# Side-chain replacements in a nanobody designed against a Bacteroidales YopX domain protein

The target was a YopX protein domain-containing protein from Bacteroidales, and the sequence used may represent one domain of it. The site addressed by the binder, a 124-residue nanobody (VHH), consisted of β-strands and nearby loops.

Target sequence: MANPQEASVKDFDLKKEICFDSIIIKLYDVPTKCKCNRNIVGENEKGELIWQIRDVNPSLDSPFTDIVYVDHEKIIAHNWLGADYYINIRTGIMQIVNRDSRLW

Starting binder sequence: QLQLVESGGGLVQAGGSLRLSCTASGRILQMGWFRQGPGKEREFVASIGSSSGSTYYADSVKGRFTISRDNAKNTLYLQMNSLKSEDTAVYYCAKANLIIIIGSGITYVSADVWGKGTRVTVSS

Modelled complex:
């Protein structure tokens, strides 16, 4: 099992990319035996890390499963538990979109 | 205002080669080539980033076309080898502003600044 601090998300398979202007947003596919809720990064065109998504609930195993382009300012990220977040393309700052789903 | 001017199009026999050039009036981070064949919609051909040199190609041209750029001259190139009749099209240079990739495949590309195009005709 990979420790996220000791293993880079770049060791996982790349699932989806959104390249907008000078920023490349990458979604990595987290294996079922690993726990990583930080599987979205933003890079500059040189491949240098600009931001990595925050783990907003470290007690849960809820990696992101999809990212969708919205406009020049933001994307939507969907996690495994059905929560949606706006993500600012340039900063990676998250804002919840729809969280009143009951999980059971 | 950013302007893009293509050159290098012409008539060529199947199996032949052409090199297209595109000169930009200013610096562009993401540049690409698109083409529009007779009776078809405009389609993505290739793109390249400004610093990393990362390249992306449509499946129909992989292994035959090579995109490159000269940042000092603000010039984009498309080397087209092993040309086929289906490569007949007007080729456009463009500033790409959005590229979406799933796995290793490009699923969406958009551009916001376009050149006037250069015609390529591949004869059999």
């Amino acid at each position: 099992m990979a420790n996220p601090q000791e293993a880079s998300v770049k060791d996982f398979d790349l699932k989806k990319e959104i390249c907008f202007d000078s920023i490349i947003i990458k979604l990595y596919d987290v294996p079922t035996k690993c726990k990583c809720n930080r599987n979205i990064v933003g890079e500059n065109e040189k491949g240098e890390l600009i931001w990595q998504i925050r783990d907003v609930n470290p007690s849960l195993d809820s990696p992101f499963t999809d990212i969708v382009y919205v406009d020049h300012e933001k994307i939507i990220a969907h996690n495994w538990l059905g929560a949606d977040y706006y993500i600012n393309i340039r900063t990676g700052i998250m804002q919840i979109v729809n969280r009143d789903s009951r999980l059971w | 205002q950013l302007q893009l001017v293509e050159s290098g199009g012409g008539l060529v026999q199947a199996g032949g080669s052409l090199r297209l050039s595109c000169t930009a009036s200013g610096r562009i981070l993401q540049m690409g080539w698109f083409r529009q064949g007779p009776g078809k919609e405009r389609e993505f051909v290739a793109s390249i980033g400004s610093s990393s040199g990362s390249t992306y190609y449509a499946d129909s041209v992989k292994g035959r076309f090579t995109i490159s750029r000269d940042n000092a001259k603000n010039t984009l190139y498309l080397q087209m080898n092993s040309l086929k009749s289906e490569d007949t099209a007007v080729y456009y240079c463009a500033k790409a502003n959005l590229i979406i990739i799933i796995g290793s495949g490009i699923t969406y590309v958009s551009a916001d600044v376009w050149g006037k195009g250069t015609r390529v005709t591949v004869s059999s």

All structures and binding changes reported here came from computational prediction, and none was measured in the laboratory. Residues are numbered sequentially along each chain, without an antibody numbering scheme.

In the starting complex, binder residues N97, I99, I101 and G103 formed backbone hydrogen bonds with target residues D21, C19, E17 and K15, respectively, in the manner of paired β-strands. The intervening binder side chains, L98, I100 and I102, rested against the target. Binder R27, S50, S51 and S52 engaged target loop residue E45, while binder L29 lay against target S22. Each step made a replacement in the parent, meaning the best design up to that point.

## 1. S50->Q

Binder S50, which hydrogen-bonded to target E45, was replaced with the longer glutamine. The S50->Q variant was predicted to bind about as tightly as the parent, which was retained. Q50 lay against E45 without the hydrogen bond, suggesting that the bond contributed little or that the new contact made up for it.

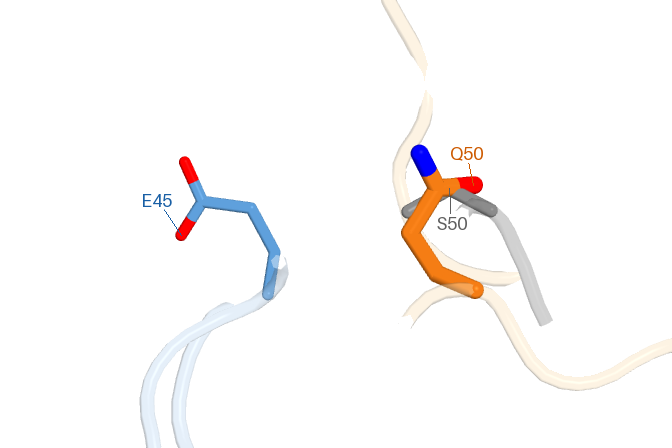
S50->Q near target E45, with the old binder laid onto the new pose, the old side chain in gray, the new one in orange and the target residue in blue. In every panel, a dashed line is a polar contact in that particular model; the discussion ignores those that don't recur across predictions.

## 2. I100->R

Arginine replaced binder I100, which rested against target I18. The prediction was a large regression from the parent, and the replacement was dropped. The variant could not be placed reliably on the target. A long, charged side chain was probably a poor partner for the nonpolar I18.

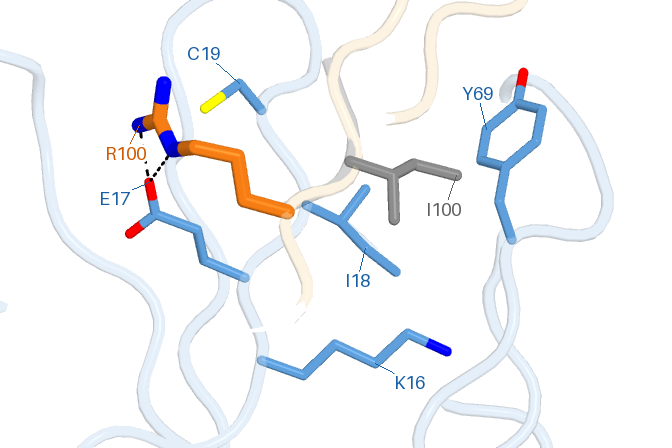
I100->R with target K16, E17, I18, C19 and Y69.

## 3. I101->V

Binder I101, which both shared a backbone hydrogen bond with target E17 and packed against it, was shortened to valine. Modelled binding was much like that of the parent, which stayed in place. V101 kept the backbone bond but lost the packing. Valine is β-branched and nonpolar like isoleucine, so it plausibly supported the same strand conformation.

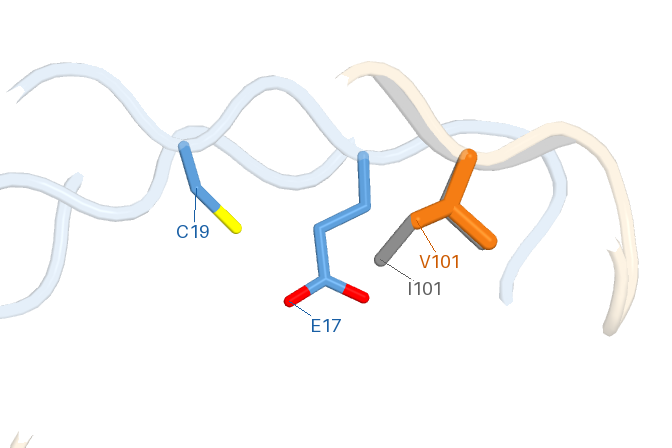
I101->V with target E17 and C19.

## 4. I100->Y

Binder I100, the partner of target I18, was next replaced with tyrosine. The I100->Y variant was predicted to bind far worse and was discarded. No dependable arrangement of the complex emerged. Together with the arginine result, this suggested that the surface at I18 suited a compact aliphatic side chain better than a larger one with a polar end.

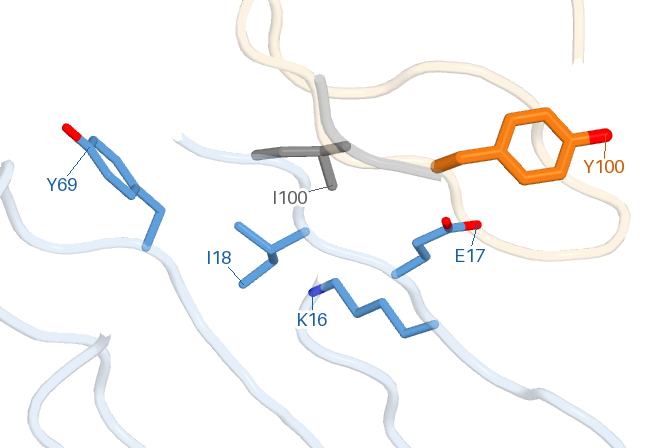
I100->Y with target K16, E17, I18 and Y69.

## 5. S50->K

Lysine replaced binder S50, putting a positive charge where serine had hydrogen-bonded to target E45. The resulting complex was computed to be about as tight as that of the parent, so serine remained. K50 contacted E45 but formed no salt bridge, which may explain why the opposite charges brought no benefit.

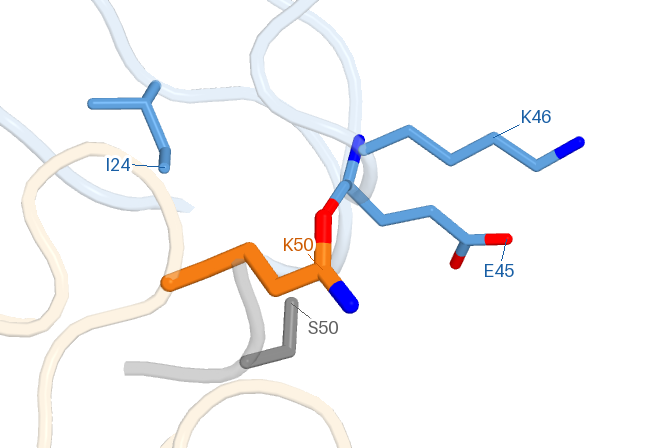
S50->K with target I24, E45 and K46, the old binder laid onto the new pose.

## 6. A96->L

Binder A96, which had no consistent contact with the target, was enlarged to leucine. The prediction was an improvement on the parent, and A96->L was carried forward. L96 likewise made no lasting contact, but binder S51 gained a hydrogen bond to the backbone of target E45. The benefit was probably indirect, perhaps arising from better packing within the binder just ahead of the pairing strand.

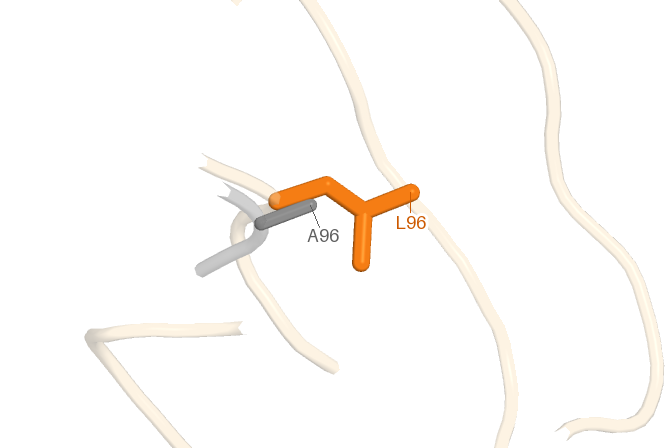
A96->L, with no target residue close enough to be drawn.

## 7. Q30->V

Valine replaced binder Q30, which only grazed target D21 and I24. With Q30->V, the binder was expected to hold the target more loosely, and the parent was kept. V30 had no persistent target contact. The lost contacts were so slight that they did not clearly explain the decline.

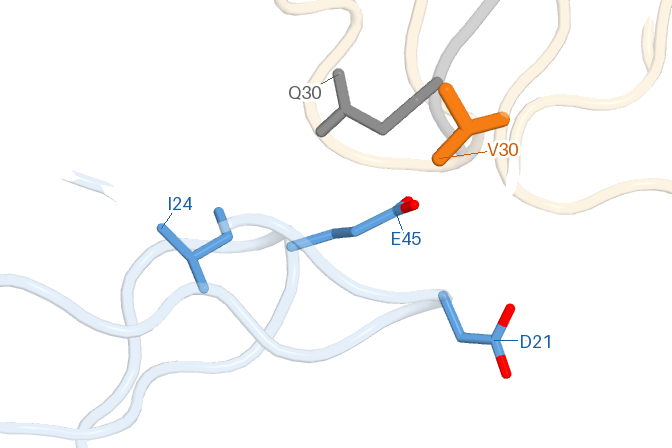
Q30->V with target D21, I24 and E45.

## 8. S50->R

Binder S50, in only marginal contact with target E45 in this parent, was replaced with arginine. The S50->R variant was predicted to bind about as well and was not adopted. R50 did not settle against the target. Since glutamine, lysine and arginine had all been neutral, this side chain appeared to contribute little to the interface.

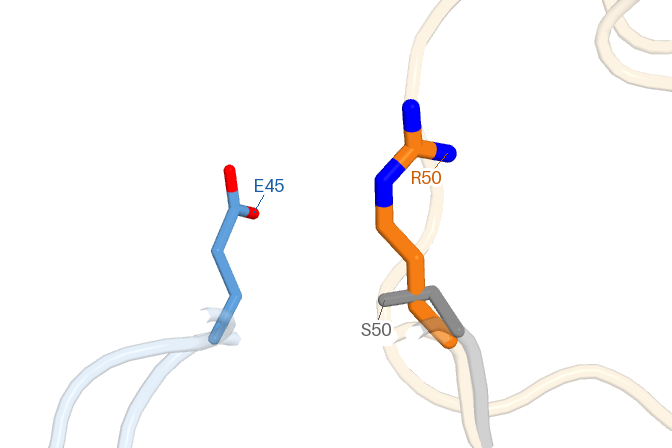
S50->R with target E45.

## 9. G49->I

Isoleucine replaced binder G49, which had no regular contact with the target. The modelled complex was tighter than that of the parent, and the variant, carrying G49->I/A96->L, became the new parent. I49 lightly brushed target C19 and I24. Binder S51 now packed against target E45, and its hydrogen bond to the E45 backbone was made through its own backbone. The gain may have come from added nonpolar contact, a better-seated loop once the flexible glycine was gone, or both.

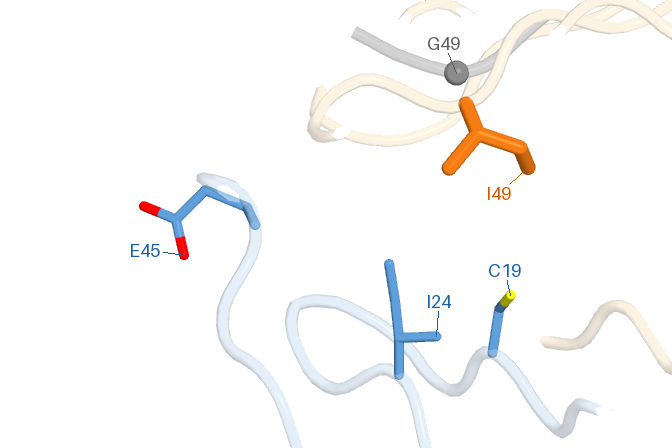
G49->I with target C19, I24 and E45.

## 10. I101->H

Histidine replaced binder I101, which lay against target E17 and paired with its backbone. Predicted binding fell far below that of the parent, and isoleucine was retained. The modelled complex was too uncertain for contacts to be assigned. Given the tolerance for valine, the polar ring was probably a poor substitute for a β-branched, nonpolar residue in the pairing strand.

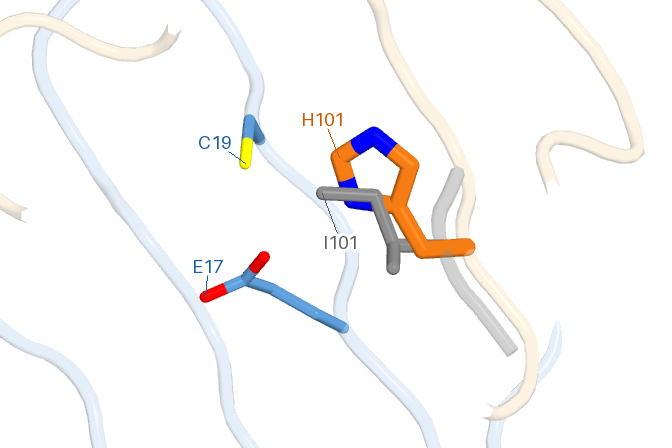
I101->H with target E17 and C19.

## 11. I102->E

Binder I102, which rested against target K16, was replaced with glutamate. With I102->E, the binder was predicted to hold the target more tightly, and the replacement joined G49->I/A96->L in the parent. E102 preserved the packing against K16 and added a salt bridge to it. Glutamate likely suited this position because its methylene groups could lie along the lysine while its carboxylate met the positive charge.

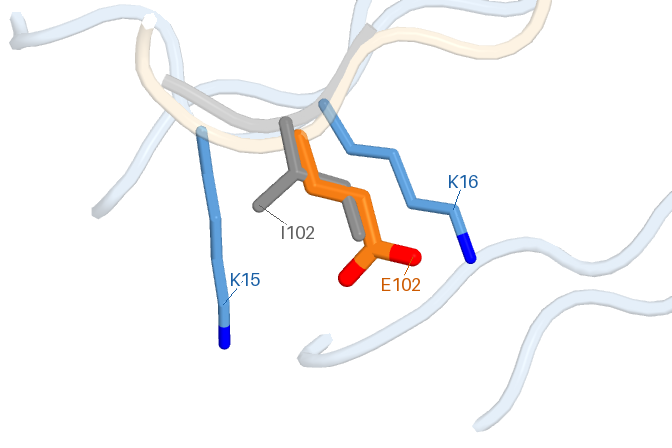
I102->E with target K15 and K16.

## 12. Q30->V

Q30->V was applied to the updated parent, in which binder Q30 still made only glancing contact with target D21 and I24. This time the variant was predicted to bind about as well, and the parent was unchanged. V30 grazed target C19, and binder L29 gained packing against target I24. Target E45 lost its salt bridge with binder R27 and its backbone bond with binder S51. These changes may have offset one another, and the contrast with step 7 suggested that the effect of a replacement could depend on the surrounding sequence.

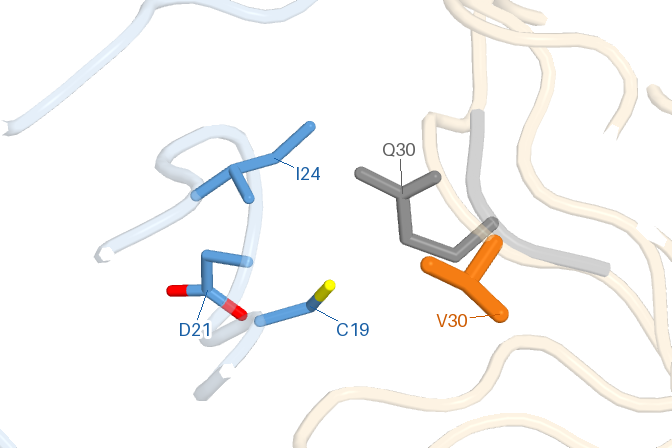
Q30->V with target C19, D21 and I24.

## 13. L98->G

Binder L98, which sat against the aromatic target residues F20 and Y69, was reduced to glycine. The computed result was a severe regression, and the replacement was rejected. No trustworthy binding arrangement was obtained. Removing the side chain presumably uncovered the aromatic patch and also made the pairing strand more flexible.

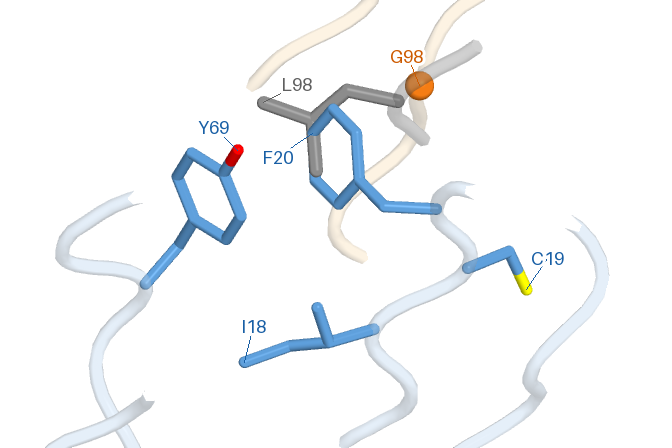
L98->G with target I18, C19, F20 and Y69.

## 14. I99->W

Tryptophan replaced binder I99, which paired with the backbone of target C19 and packed against that residue. The binder was predicted to hold the target much more loosely, so the parent stood. W99 kept the C19 contacts, hydrogen-bonded to target E17 and reached target I24. Elsewhere, target E45 lost its salt bridge with binder R27 and its packing with binder S51, although an unfavorable approach of binder D112 to target D21 also disappeared. The bulky ring may have shifted the binder, gaining local contacts at the expense of the overall fit.

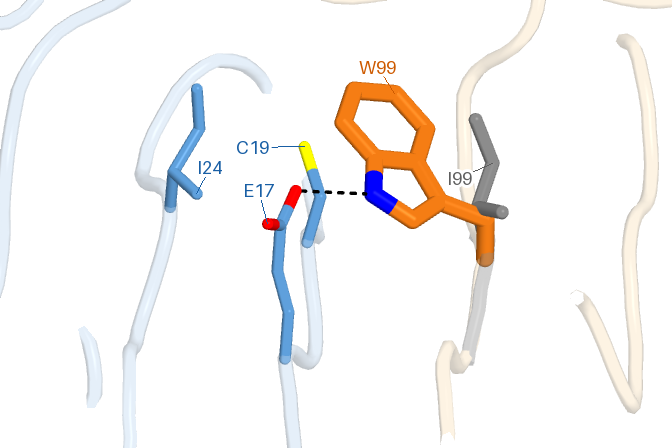
I99->W with target E17, C19 and I24.

## 15. L98->H

Binder L98, the partner of target F20 and Y69, was next replaced with histidine. The L98->H variant was expected to bind far worse and was set aside. H98 still lay against both aromatic residues, and binder D112 no longer sat near the like-charged target D21, so the contacts alone did not explain the loss. With the glycine result, it suggested that this patch needed a side chain that was both substantial and nonpolar.

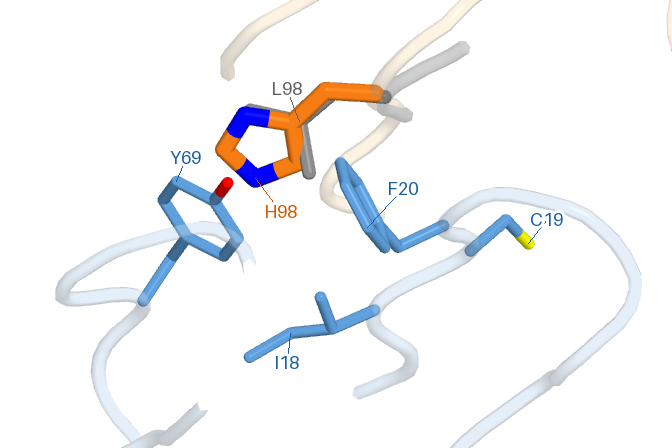
L98->H with target I18, C19, F20 and Y69.

## 16. I101->Q

Glutamine replaced binder I101, the backbone and packing partner of target E17. The predicted complex was far weaker than that of the parent, which was retained. Q101 kept only the backbone bond, while binder I99 lost its packing against target C19 and binder E102 lost its salt bridge with target K16. Valine had given up the E17 packing without penalty, so the likelier cause was that glutamine, like histidine, lacked the nonpolar, β-branched character that supported the strand.

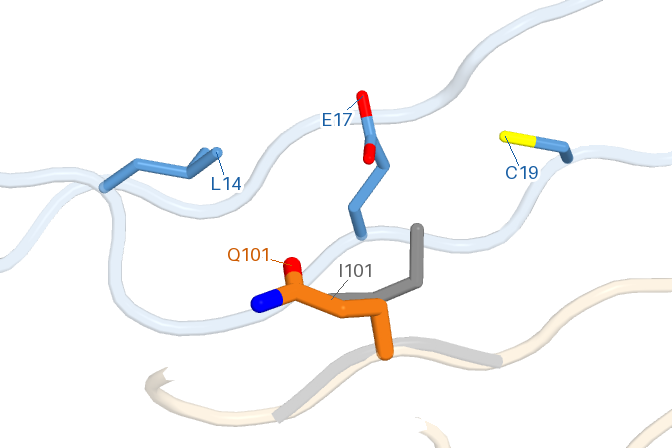
I101->Q with target L14, E17 and C19.

## 17. E102->R

Binder E102, which lay along target K16 and formed a salt bridge with it, was replaced with arginine. The prediction was a large regression, and glutamate was kept. R102 still packed against K16 and formed a salt bridge with target D66, but its positive charge sat close to target K15 and K16. The bridge from binder R27 to target E45 was lost, as was the close approach of binder D112 to target D21. Repulsion from the lysines probably outweighed the new ion pair.

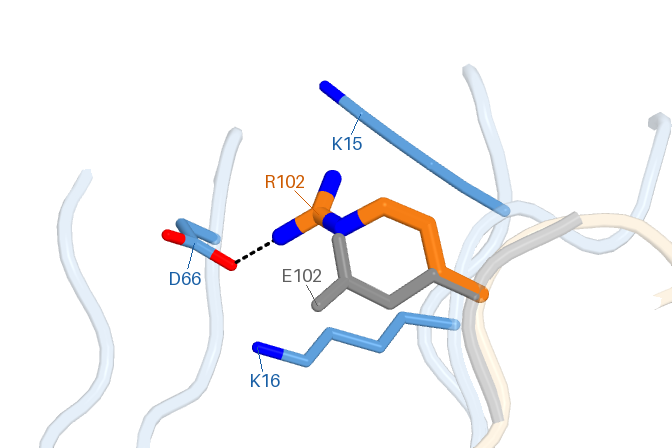
E102->R with target K15, K16 and D66.

## Final design and interface preferences

The best design carried G49->I/A96->L/I102->E. It was predicted to bind far better than the starting design, and its interface was modelled with confidence.

Final binder sequence: QLQLVESGGGLVQAGGSLRLSCTASGRILQMGWFRQGPGKEREFVASIISSSGSTYYADSVKGRFTISRDNAKNTLYLQMNSLKSEDTAVYYCAKLNLIIIEGSGITYVSADVWGKGTRVTVSS

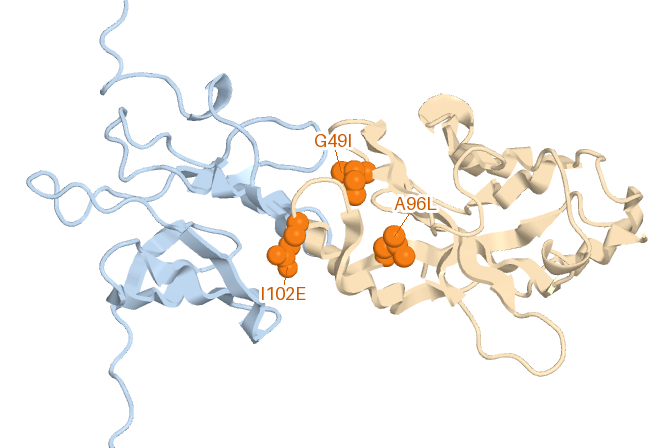
The whole final complex, with the target in pale blue, the binder in pale orange and the side chains from G49->I/A96->L/I102->E as orange spheres.

The predictions favored a binder whose residues 97 to 103 paired through the backbone with target residues K15 to D21. Along this stretch they favored leucine at 98 against target F20 and Y69, isoleucine at 99 and 100 against target C19 and I18, isoleucine or valine at 101, and glutamate at 102 beside target K16. Outside it, they favored leucine at binder position 96 and isoleucine at 49 over the smaller originals, despite little direct contact.

Around this core, binder R27 and S51 engaged target E45, and binder K95 formed a salt bridge with target D21. Binder position 50 accepted every polar side chain tried, whereas valine at 30 was neutral at best. The changes most strongly disfavored by the predictions all lay in the binder's pairing strand: glycine or histidine at 98, tryptophan at 99, arginine or tyrosine at 100, histidine or glutamine at 101, and a positively charged arginine at 102.